Nanobody variants against small ribosomal subunit protein uS8

Target, uS8 from an Elusimicrobiota bacterium: MDTISDMLTRIRNAVQAKKEVVEIPSSRMKKEIARVLKEEGYIANFKIFEDGKAGTLKILLRYTREKEPAITRIERVSKPSRRIYRSYQEADGGAQELGTVILSTSKGIVTSRQAKTLKVGGEILAKVW

Starting nanobody, numbered sequentially along the chain: QVQLVESGGGLVQAGGSLRLSCAASRRSRVFNKMAWFRQAPGKEREFVAKISWFSDITTYGDSVKGRFTISRDNAEYLVYLQMDSLKPEDTAVYYCAALYGYPLSPSGGNEIYWGQGTQVTVSS

Predicted complex (target, then binder):
């Protein structure tokens, strides 16, 4: 079961429906992905609410006053059935660098720019625009 | 369609400064990100800097960190690139780029709009 793909699908669907909040079953990795999304400006905030053991991750989506979303595209890259990794040395040359690449590394969940600074590679979890 | 117009290029001596500007031909609140790229003769296009429209978060290419600053003016719908401590290797055509529109067209047509470019020449 790909719980990250489920998270990203719930976010995508909520953005398309112009919802203000999306609720997702919490986990450590999902919390860290939400942190990166907040730090990169794609979401306004997130919080964890107790609902037993795992909790619920509530994400406050970010929109303009004209209801245009901050997230315009979000894609799952690595899957449990086919994992995809990236070296920190990959060049920043193409127009695709206008997005944000989220990696799982030995130093935690970070962007590809942060991974380059930390000199670590990792599994590509998602790309966001 | 949206056109991006760069200005501010020119000839400058090493150690000098220039400020590039990029304006859209029409206002749009759907610009998600704007960026600067550059291309020197015989080389591939290189990422210089980008700014996120919603959060003002900036990112820089390694070769320009600490010397270049990207900024924007929401009231004028302008993006700037302040280039300080210029070196001869900064000589290139500088292009403005913008990510325009929402998630989208399965054709994968470029959601990215490019300006015509402005020449920056840094003499030694």
């Amino acid at each position: 079961m790909d719980t990250i793909s489920d998270m990203l699908t719930r976010i995508r669907n909520a953005v398309q429906a112009k919802k203000e909040v999306v609720e997702i079953p919490s986990s450590r990795m999902k919390k860290e992905i939400a942190r990166v999304l907040k730090e990169e400006g794609y979401i306004a905030n997130f919080k964890i609410f107790e609902d037993g053991k795992a909790g619920t991750l509530k994400i406050l989506l970010r929109y303009t006053r004209e209801k245009e979303p901050a997230i315009t595209r979000i894609e799952r890259v690595s899957k449990p059935s086919r994992r995809i990794y990236r070296s920190y040395q990959e060049a920043d040359g193409g127009a695709q660098e206008l997005g944000t690449v989220i990696l799982s590394t030995s130093k935690g969940i970070v962007t590809s720019r942060q991974a380059k600074t930390l000199k670590v590679g990792g599994e590509i979890l998602a790309k966001v625009w | 369609q949206v056109q991006l117009v760069e200005s501010g290029g020119g000839l400058v001596q090493a150690g000098g400064s220039l400020r590039l500007s990029c304006a859209a031909s029409r206002r749009s609140r759907v610009f998600n990100k704007m960026a600067w790229f550059r291309q020197a003769p015989g080389k591939e296009r290189e990422f210089v800097a980008k700014i996120s429209w919603f959060s003002d978060i900036t990112t820089y290419g390694d070769s320009v960190k600490g010397r270049f600053t990207i900024s924007r003016d929401n009231a004028e719908y302008l993006v700037y690139l302040q280039m300080d401590s210029l070196k001869p290797e900064d000589t290139a055509v500088y292009y403005c780029a913008a990510l325009y529109g929402y998630p989208l067209s399965p054709s994968g047509g470029n959601e990215i709009y490019w300006g015509q470019g402005t020449q920056v020449t840094v003499s030694s």

All structures and changes in binding described here were computed, and none was observed in an experiment.

1. I57V tightened the binder's predicted hold on the target relative to the starting design. This CDR2 residue lay against target E40 both before and after losing one carbon. Larger changes came in the binder's framework: F37 met target E97, and the backbones of R45 and F47 formed hydrogen bonds to the target's G93 backbone and D92, respectively. Binder K33 lost contact with target L98. The shorter side chain may have let the framework settle closer. This variant became the incumbent, the design on which further swaps were made.

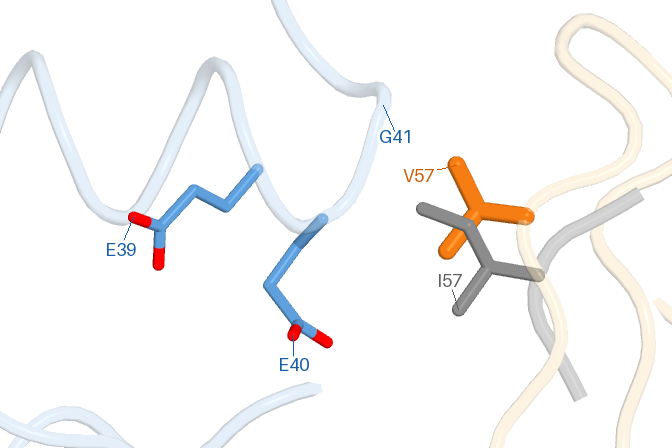
Binder swap I57V beside target E39, E40 and G41, with the old side chain in gray, the new one in orange and target residues in blue. In every panel, a dashed line is a polar contact in that particular model; the text follows the consensus of the predictions, so the two can differ.

2. G101L/P103A drew a predicted call of much worse than the incumbent. In CDR3, G101 had only grazed target T72, while P103 had rested on target P69 and T72. The variant could not be placed reliably on the target, so its contacts were unknown. Glycine permits unusual backbone angles and proline restricts them, so replacing both may have reshaped the loop, though neither swap could be blamed alone.

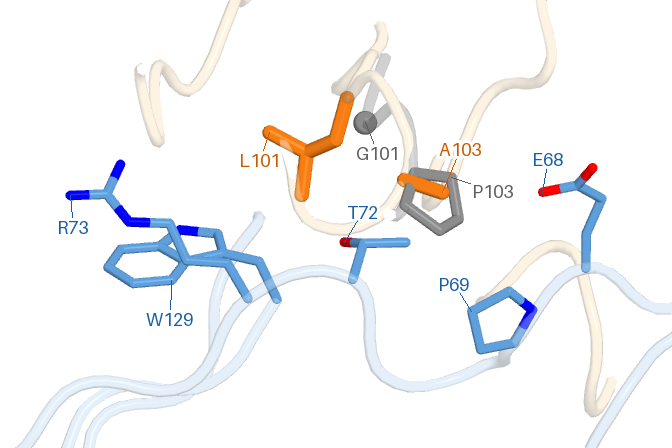
Binder swaps G101L/P103A near target E68, P69, T72, R73 and W129.

3. Modelling R29I/P103V suggested poorer binding to the target. In CDR1, R29 had lain against target E66 and formed a salt bridge with target E68; the uncharged isoleucine made no lasting contact. V103 gave up target P69 but touched target R12, V15, I71 and T72, with a backbone hydrogen bond to T72, which binder N32 also reached. Meanwhile, binder R45 and F47 lost hydrogen bonds to target G93 and D92. The wider CDR3 contact apparently did not make up for the lost charge pair and framework bonds.

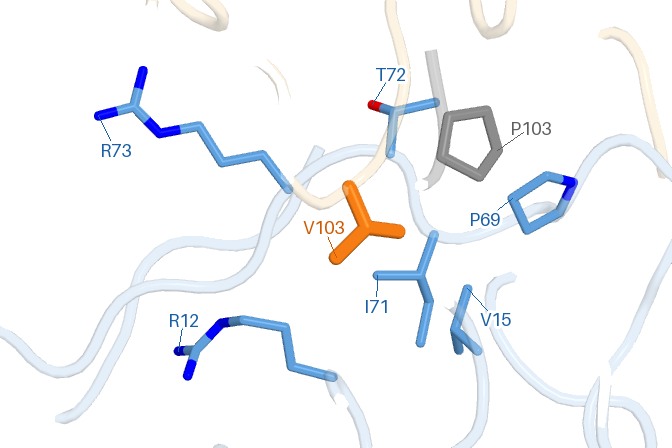
Binder swap P103V near target R12, V15, P69, I71 and T72, with the old binder laid onto the new pose.

4. For I112K, the predicted binding verdict was strongly unfavorable. I112, in CDR3, had sat against target A95 and L98, two nonpolar helix residues. With lysine there, no dependable pose emerged. This single swap suggested that the patch needed a hydrophobic partner, since a charge would have had to shed water there with little in return.

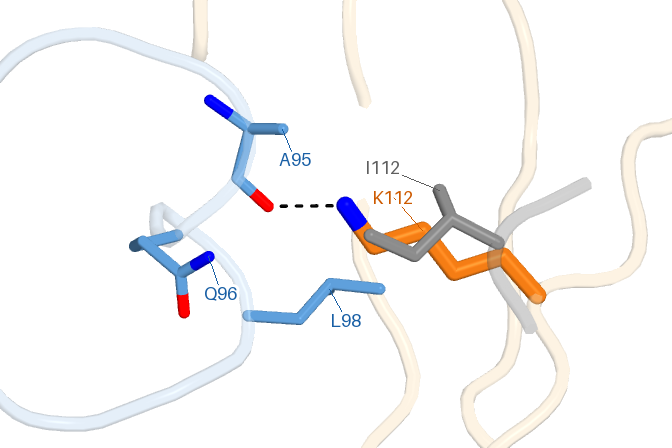
Binder swap I112K beside target A95, Q96 and L98.

5. S55T left the binder's predicted hold far looser than the incumbent's. The CDR2 serine had nestled against target G41 and R62, whereas the threonine variant had no well-defined position on the target. Threonine keeps the hydroxyl and adds only a methyl group, but it branches next to the backbone. Either the space was too tight or the loop could not accommodate that branch.

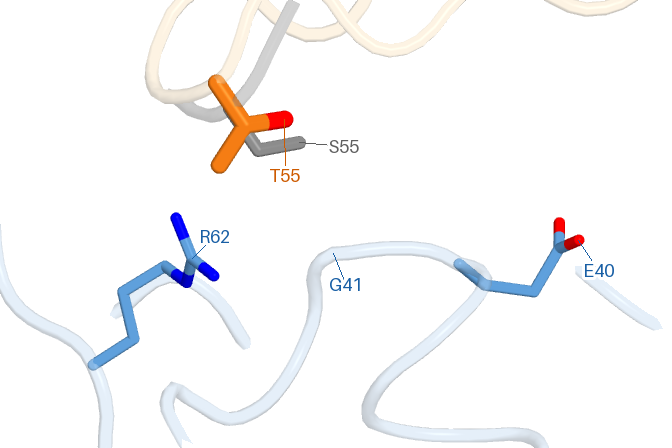
Binder swap S55T beside target E40, G41 and R62.

6. The computed call on F54L was no real difference. Leucine touched target T64 and A70 just as the CDR2 phenylalanine had, suggesting that an aromatic ring was unnecessary there. The backbone of binder G108 gained a hydrogen bond to target R73, while binder R45, F47 and D62 each lost one, to target G93, D92 and T117 respectively. The incumbent kept F54.

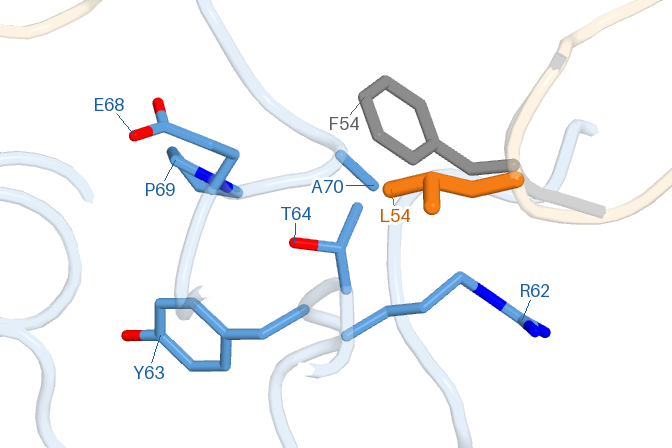
Binder swap F54L near target R62, T64, P69 and A70.

7. Evaluating G101D/G108D suggested much poorer predicted binding. These CDR3 glycines had only brushed target T72 and R73, respectively, and the variant yielded no trustworthy complex. An aspartate near R73 could in principle have formed a salt bridge, but the swaps also added two negative charges and removed backbone freedom at two points. Their separate effects could not be told apart.

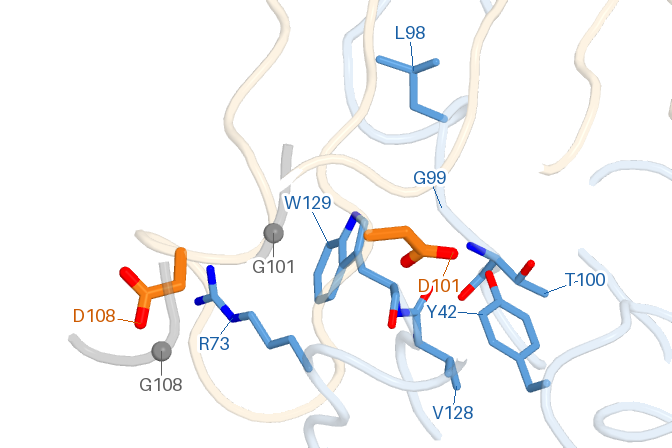
Binder swaps G101D/G108D, with the variant laid onto the earlier design's pose and target Y42, R73, L98, T100 and W129 among the residues drawn.

8. Looking at S55N/L99K, the modelled verdict was heavily unfavorable. S55 had been against target G41 and R62, and L99, in CDR3, against target L98 and W129. The variant's placement was too uncertain to show contacts. Asparagine enlarged a position that had not tolerated threonine, and lysine brought a charge to a hydrophobic surface, as in variant 4. Either could have been enough.

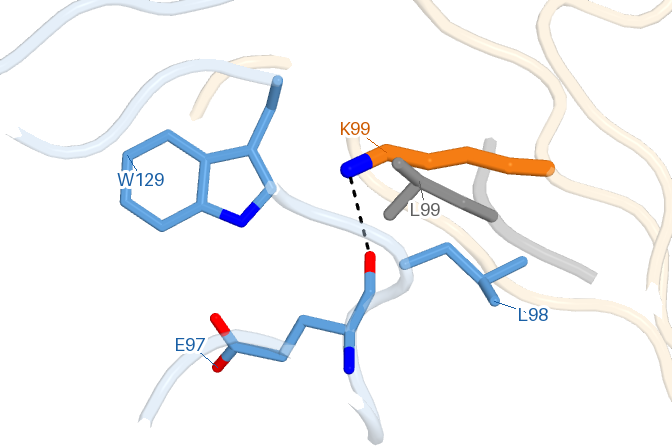
Binder swap L99K beside target E97, L98 and W129.

9. G108E loosened the predicted hold on the target. The glycine had been at the fringe of target R73, but the glutamate found no steady partner, that arginine included. Binder N32 gained a hydrogen bond to the backbone of target A70, while binder R45 and F47 lost bonds to target G93 and D92. The cost seemed indirect, perhaps arising from a changed CDR3 shape.

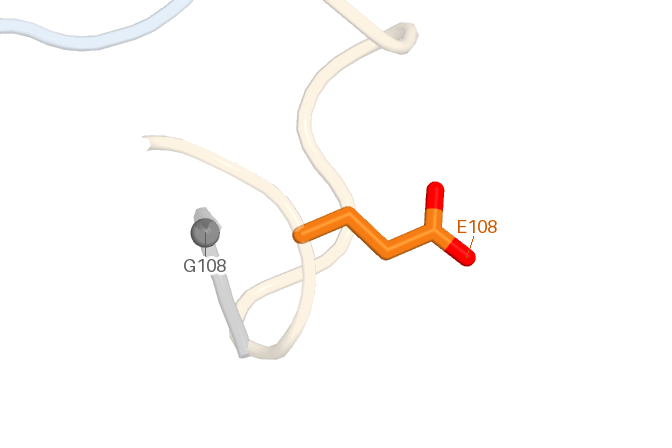
Binder swap G108E, with the old binder laid onto the new pose and no target residue near enough to draw.

10. G108S was called worse than the incumbent in the prediction. Serine likewise made no persistent contact in place of the faint one with target R73. Binder R45 lost its backbone-to-backbone bond with target G93, and binder A97 left target L98. Because a small neutral residue also did harm, the glutamate's charge was unlikely to be the whole story; the loop probably depended on glycine's flexibility.

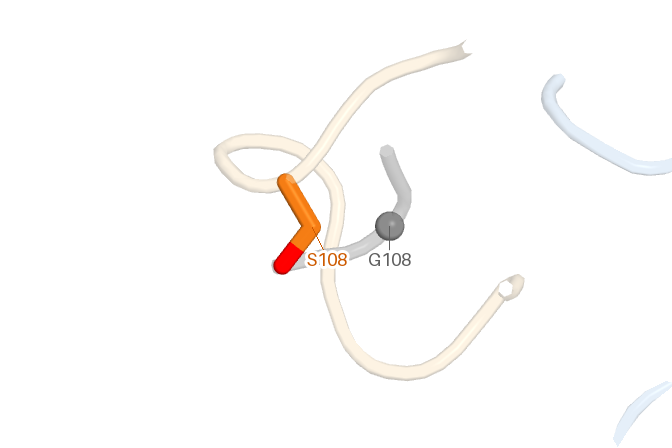
Binder swap G108S, with the old binder laid onto the new pose and no target residue within drawing range.

11. Modelling R29L/K50H suggested far poorer binding. R29 had supplied the salt bridge to target E68 and a contact with target E66. K50, in CDR2, had reached along target L98 to hydrogen-bond with the backbone of target E97 and G99. No convincing pose was found for the variant. Leucine cannot pair with an acid, and histidine lacks lysine's reach and is mostly uncharged, so two polar anchors may have gone together.

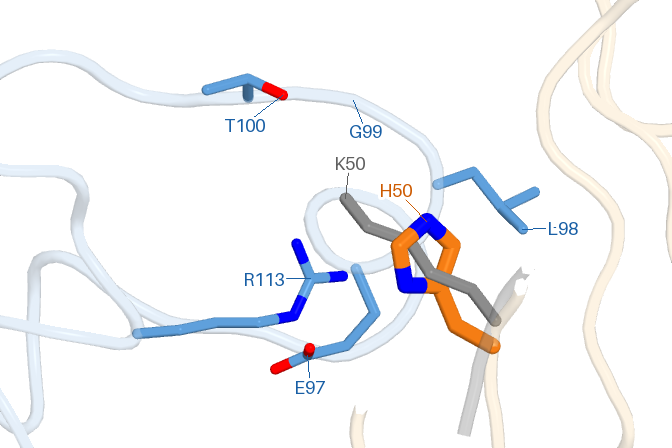
Binder swap K50H near target E97, L98, G99, T100 and R113.

12. For N32W/K50R, the computed binding verdict was unfavorable. In CDR1, N32 had skimmed target A70, T72 and W129, whereas tryptophan spread over target E68, P69, A70 and T72. R50 kept the lysine's contacts and added a salt bridge to target E40. Binder F54 gained target R62 as binder S55 lost it, and binder F37 came off target L98. These largely richer contacts did not explain the decline, and neither swap was isolated.

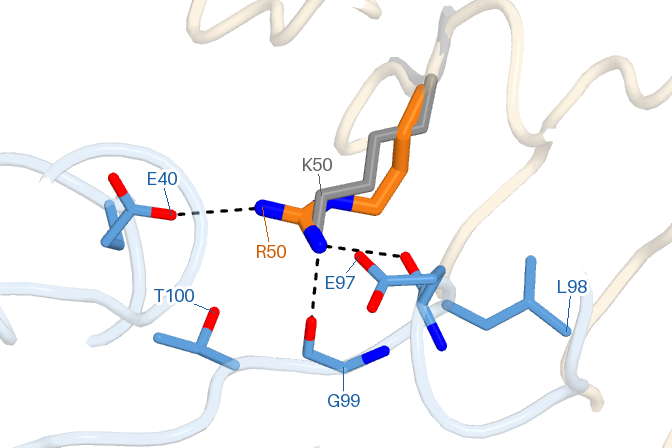
Binder swap K50R near target E40, E97, L98 and G99.

13. F54V made the binder's predicted hold tighter than the incumbent's. Valine kept the contacts with target T64 and A70 and added target R62. Since leucine had been neutral, the gain may have come from valine's shorter, branched shape letting CDR2 sit closer. Binder R45 lost its backbone-to-backbone bond with target G93, so that loss alone probably had not explained the earlier declines. The new incumbent carried I57V/F54V.

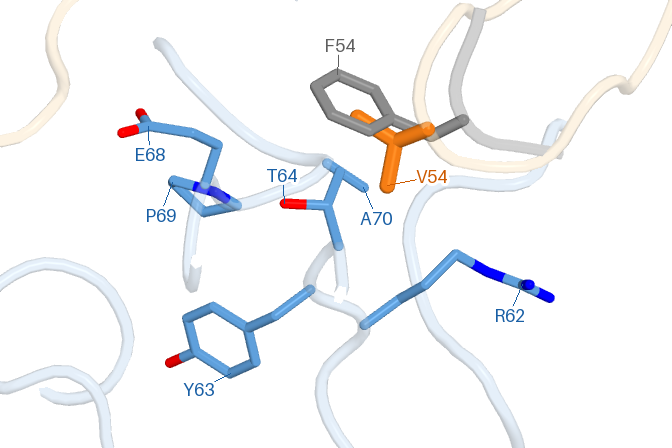
Binder swap F54V near target R62, T64, P69 and A70.

14. The predicted call on K50R/P103W was worse. R50 again formed a salt bridge with target E40 and kept the bond to target G99, but it lost target E97 and L98 and sat near the like-charged target R113. P103 had only lightly touched target P69 and T72 in this incumbent, and tryptophan did no more than graze target T72 and R73. Binder I112 lost target A95. Both arginine variants had now declined despite the extra salt bridge, although each carried a tryptophan swap that could have been responsible.

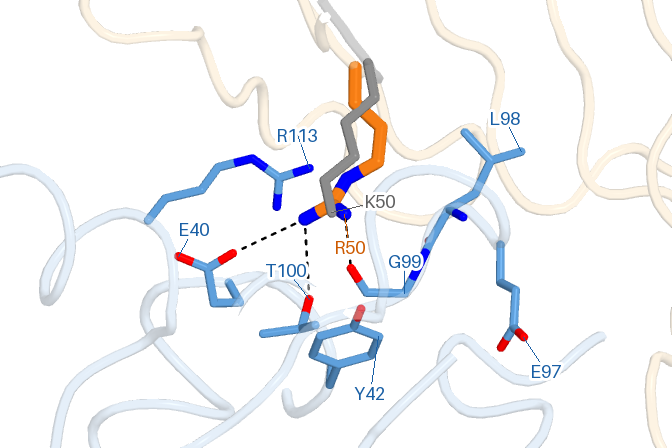
Binder swap K50R near target E40, E97, L98, G99 and R113.

15. Computing V30H/P106G suggested much better binding to the target. In CDR1, V30 had merely leaned on target E68, whereas histidine hydrogen-bonded to it, and neighboring binder R29 regained its contact and salt bridge with the same glutamate. Position 106, in CDR3, had no steady target contact as proline or glycine, and binder I112 lost target A95. Two polar partners for E68 offered the clearest explanation, but a more flexible CDR3 may also have contributed, and the swaps were not tested separately. Both were carried forward.

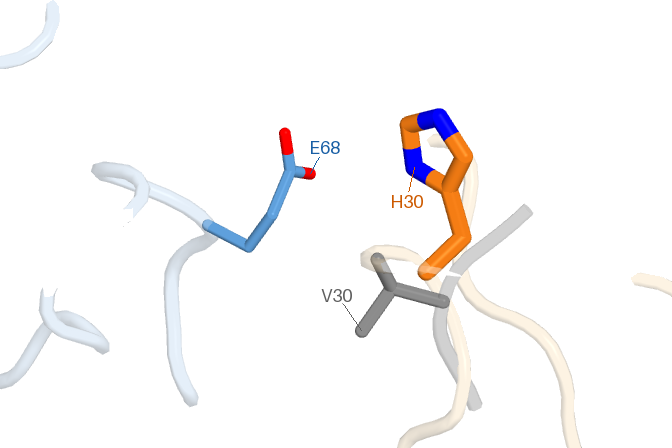
Binder swap V30H beside target E68.

The best design overall carried V30H/F54V/I57V/P106G. It had a confidently modelled interface and was predicted to bind far better than the start.

Final nanobody: QVQLVESGGGLVQAGGSLRLSCAASRRSRHFNKMAWFRQAPGKEREFVAKISWVSDVTTYGDSVKGRFTISRDNAEYLVYLQMDSLKPEDTAVYYCAALYGYPLSGSGGNEIYWGQGTQVTVSS

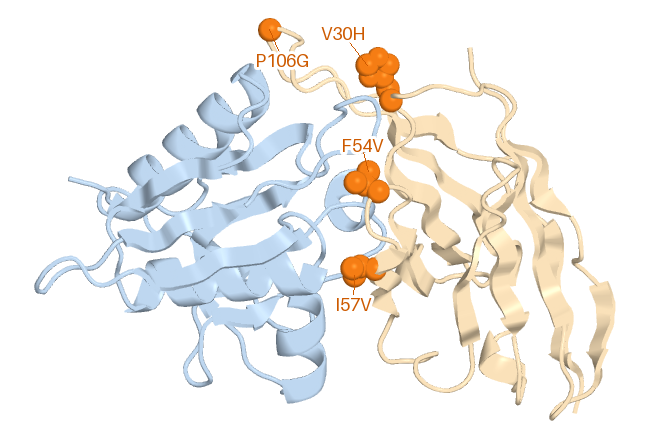
The final complex, with the target in pale blue, the binder in pale orange and side chains that differ from the start as orange spheres.

Against this target, the predictions favored polar partners for E68, supplied by binder R29 and H30, and hydrophobic cover for L98, supplied by binder A35, A97 and I112. Lysine remained the preferred residue at binder position 50, where it bonded to the backbone of target E97 and G99. Along target E40, G41, R62, T64 and A70, the predictions favored compact CDR2 side chains: valine at 54 and 57 and serine at 55. The binder's framework also carried part of the interface, with F37, R45 and F47 against target D92, G93 and E97, and D62 bonded to target T117. In CDR3, binder P103, L104 and N110 together met target Q16, P69 and T72.

The predictions argued against a positive charge at binder position 112, enlarging S55 and replacing G108. Less firmly, because those swaps came only in pairs, they argued against disturbing binder R29, K50, L99, G101 or P103. Added bulk or an extra salt bridge was no guarantee of better predicted binding.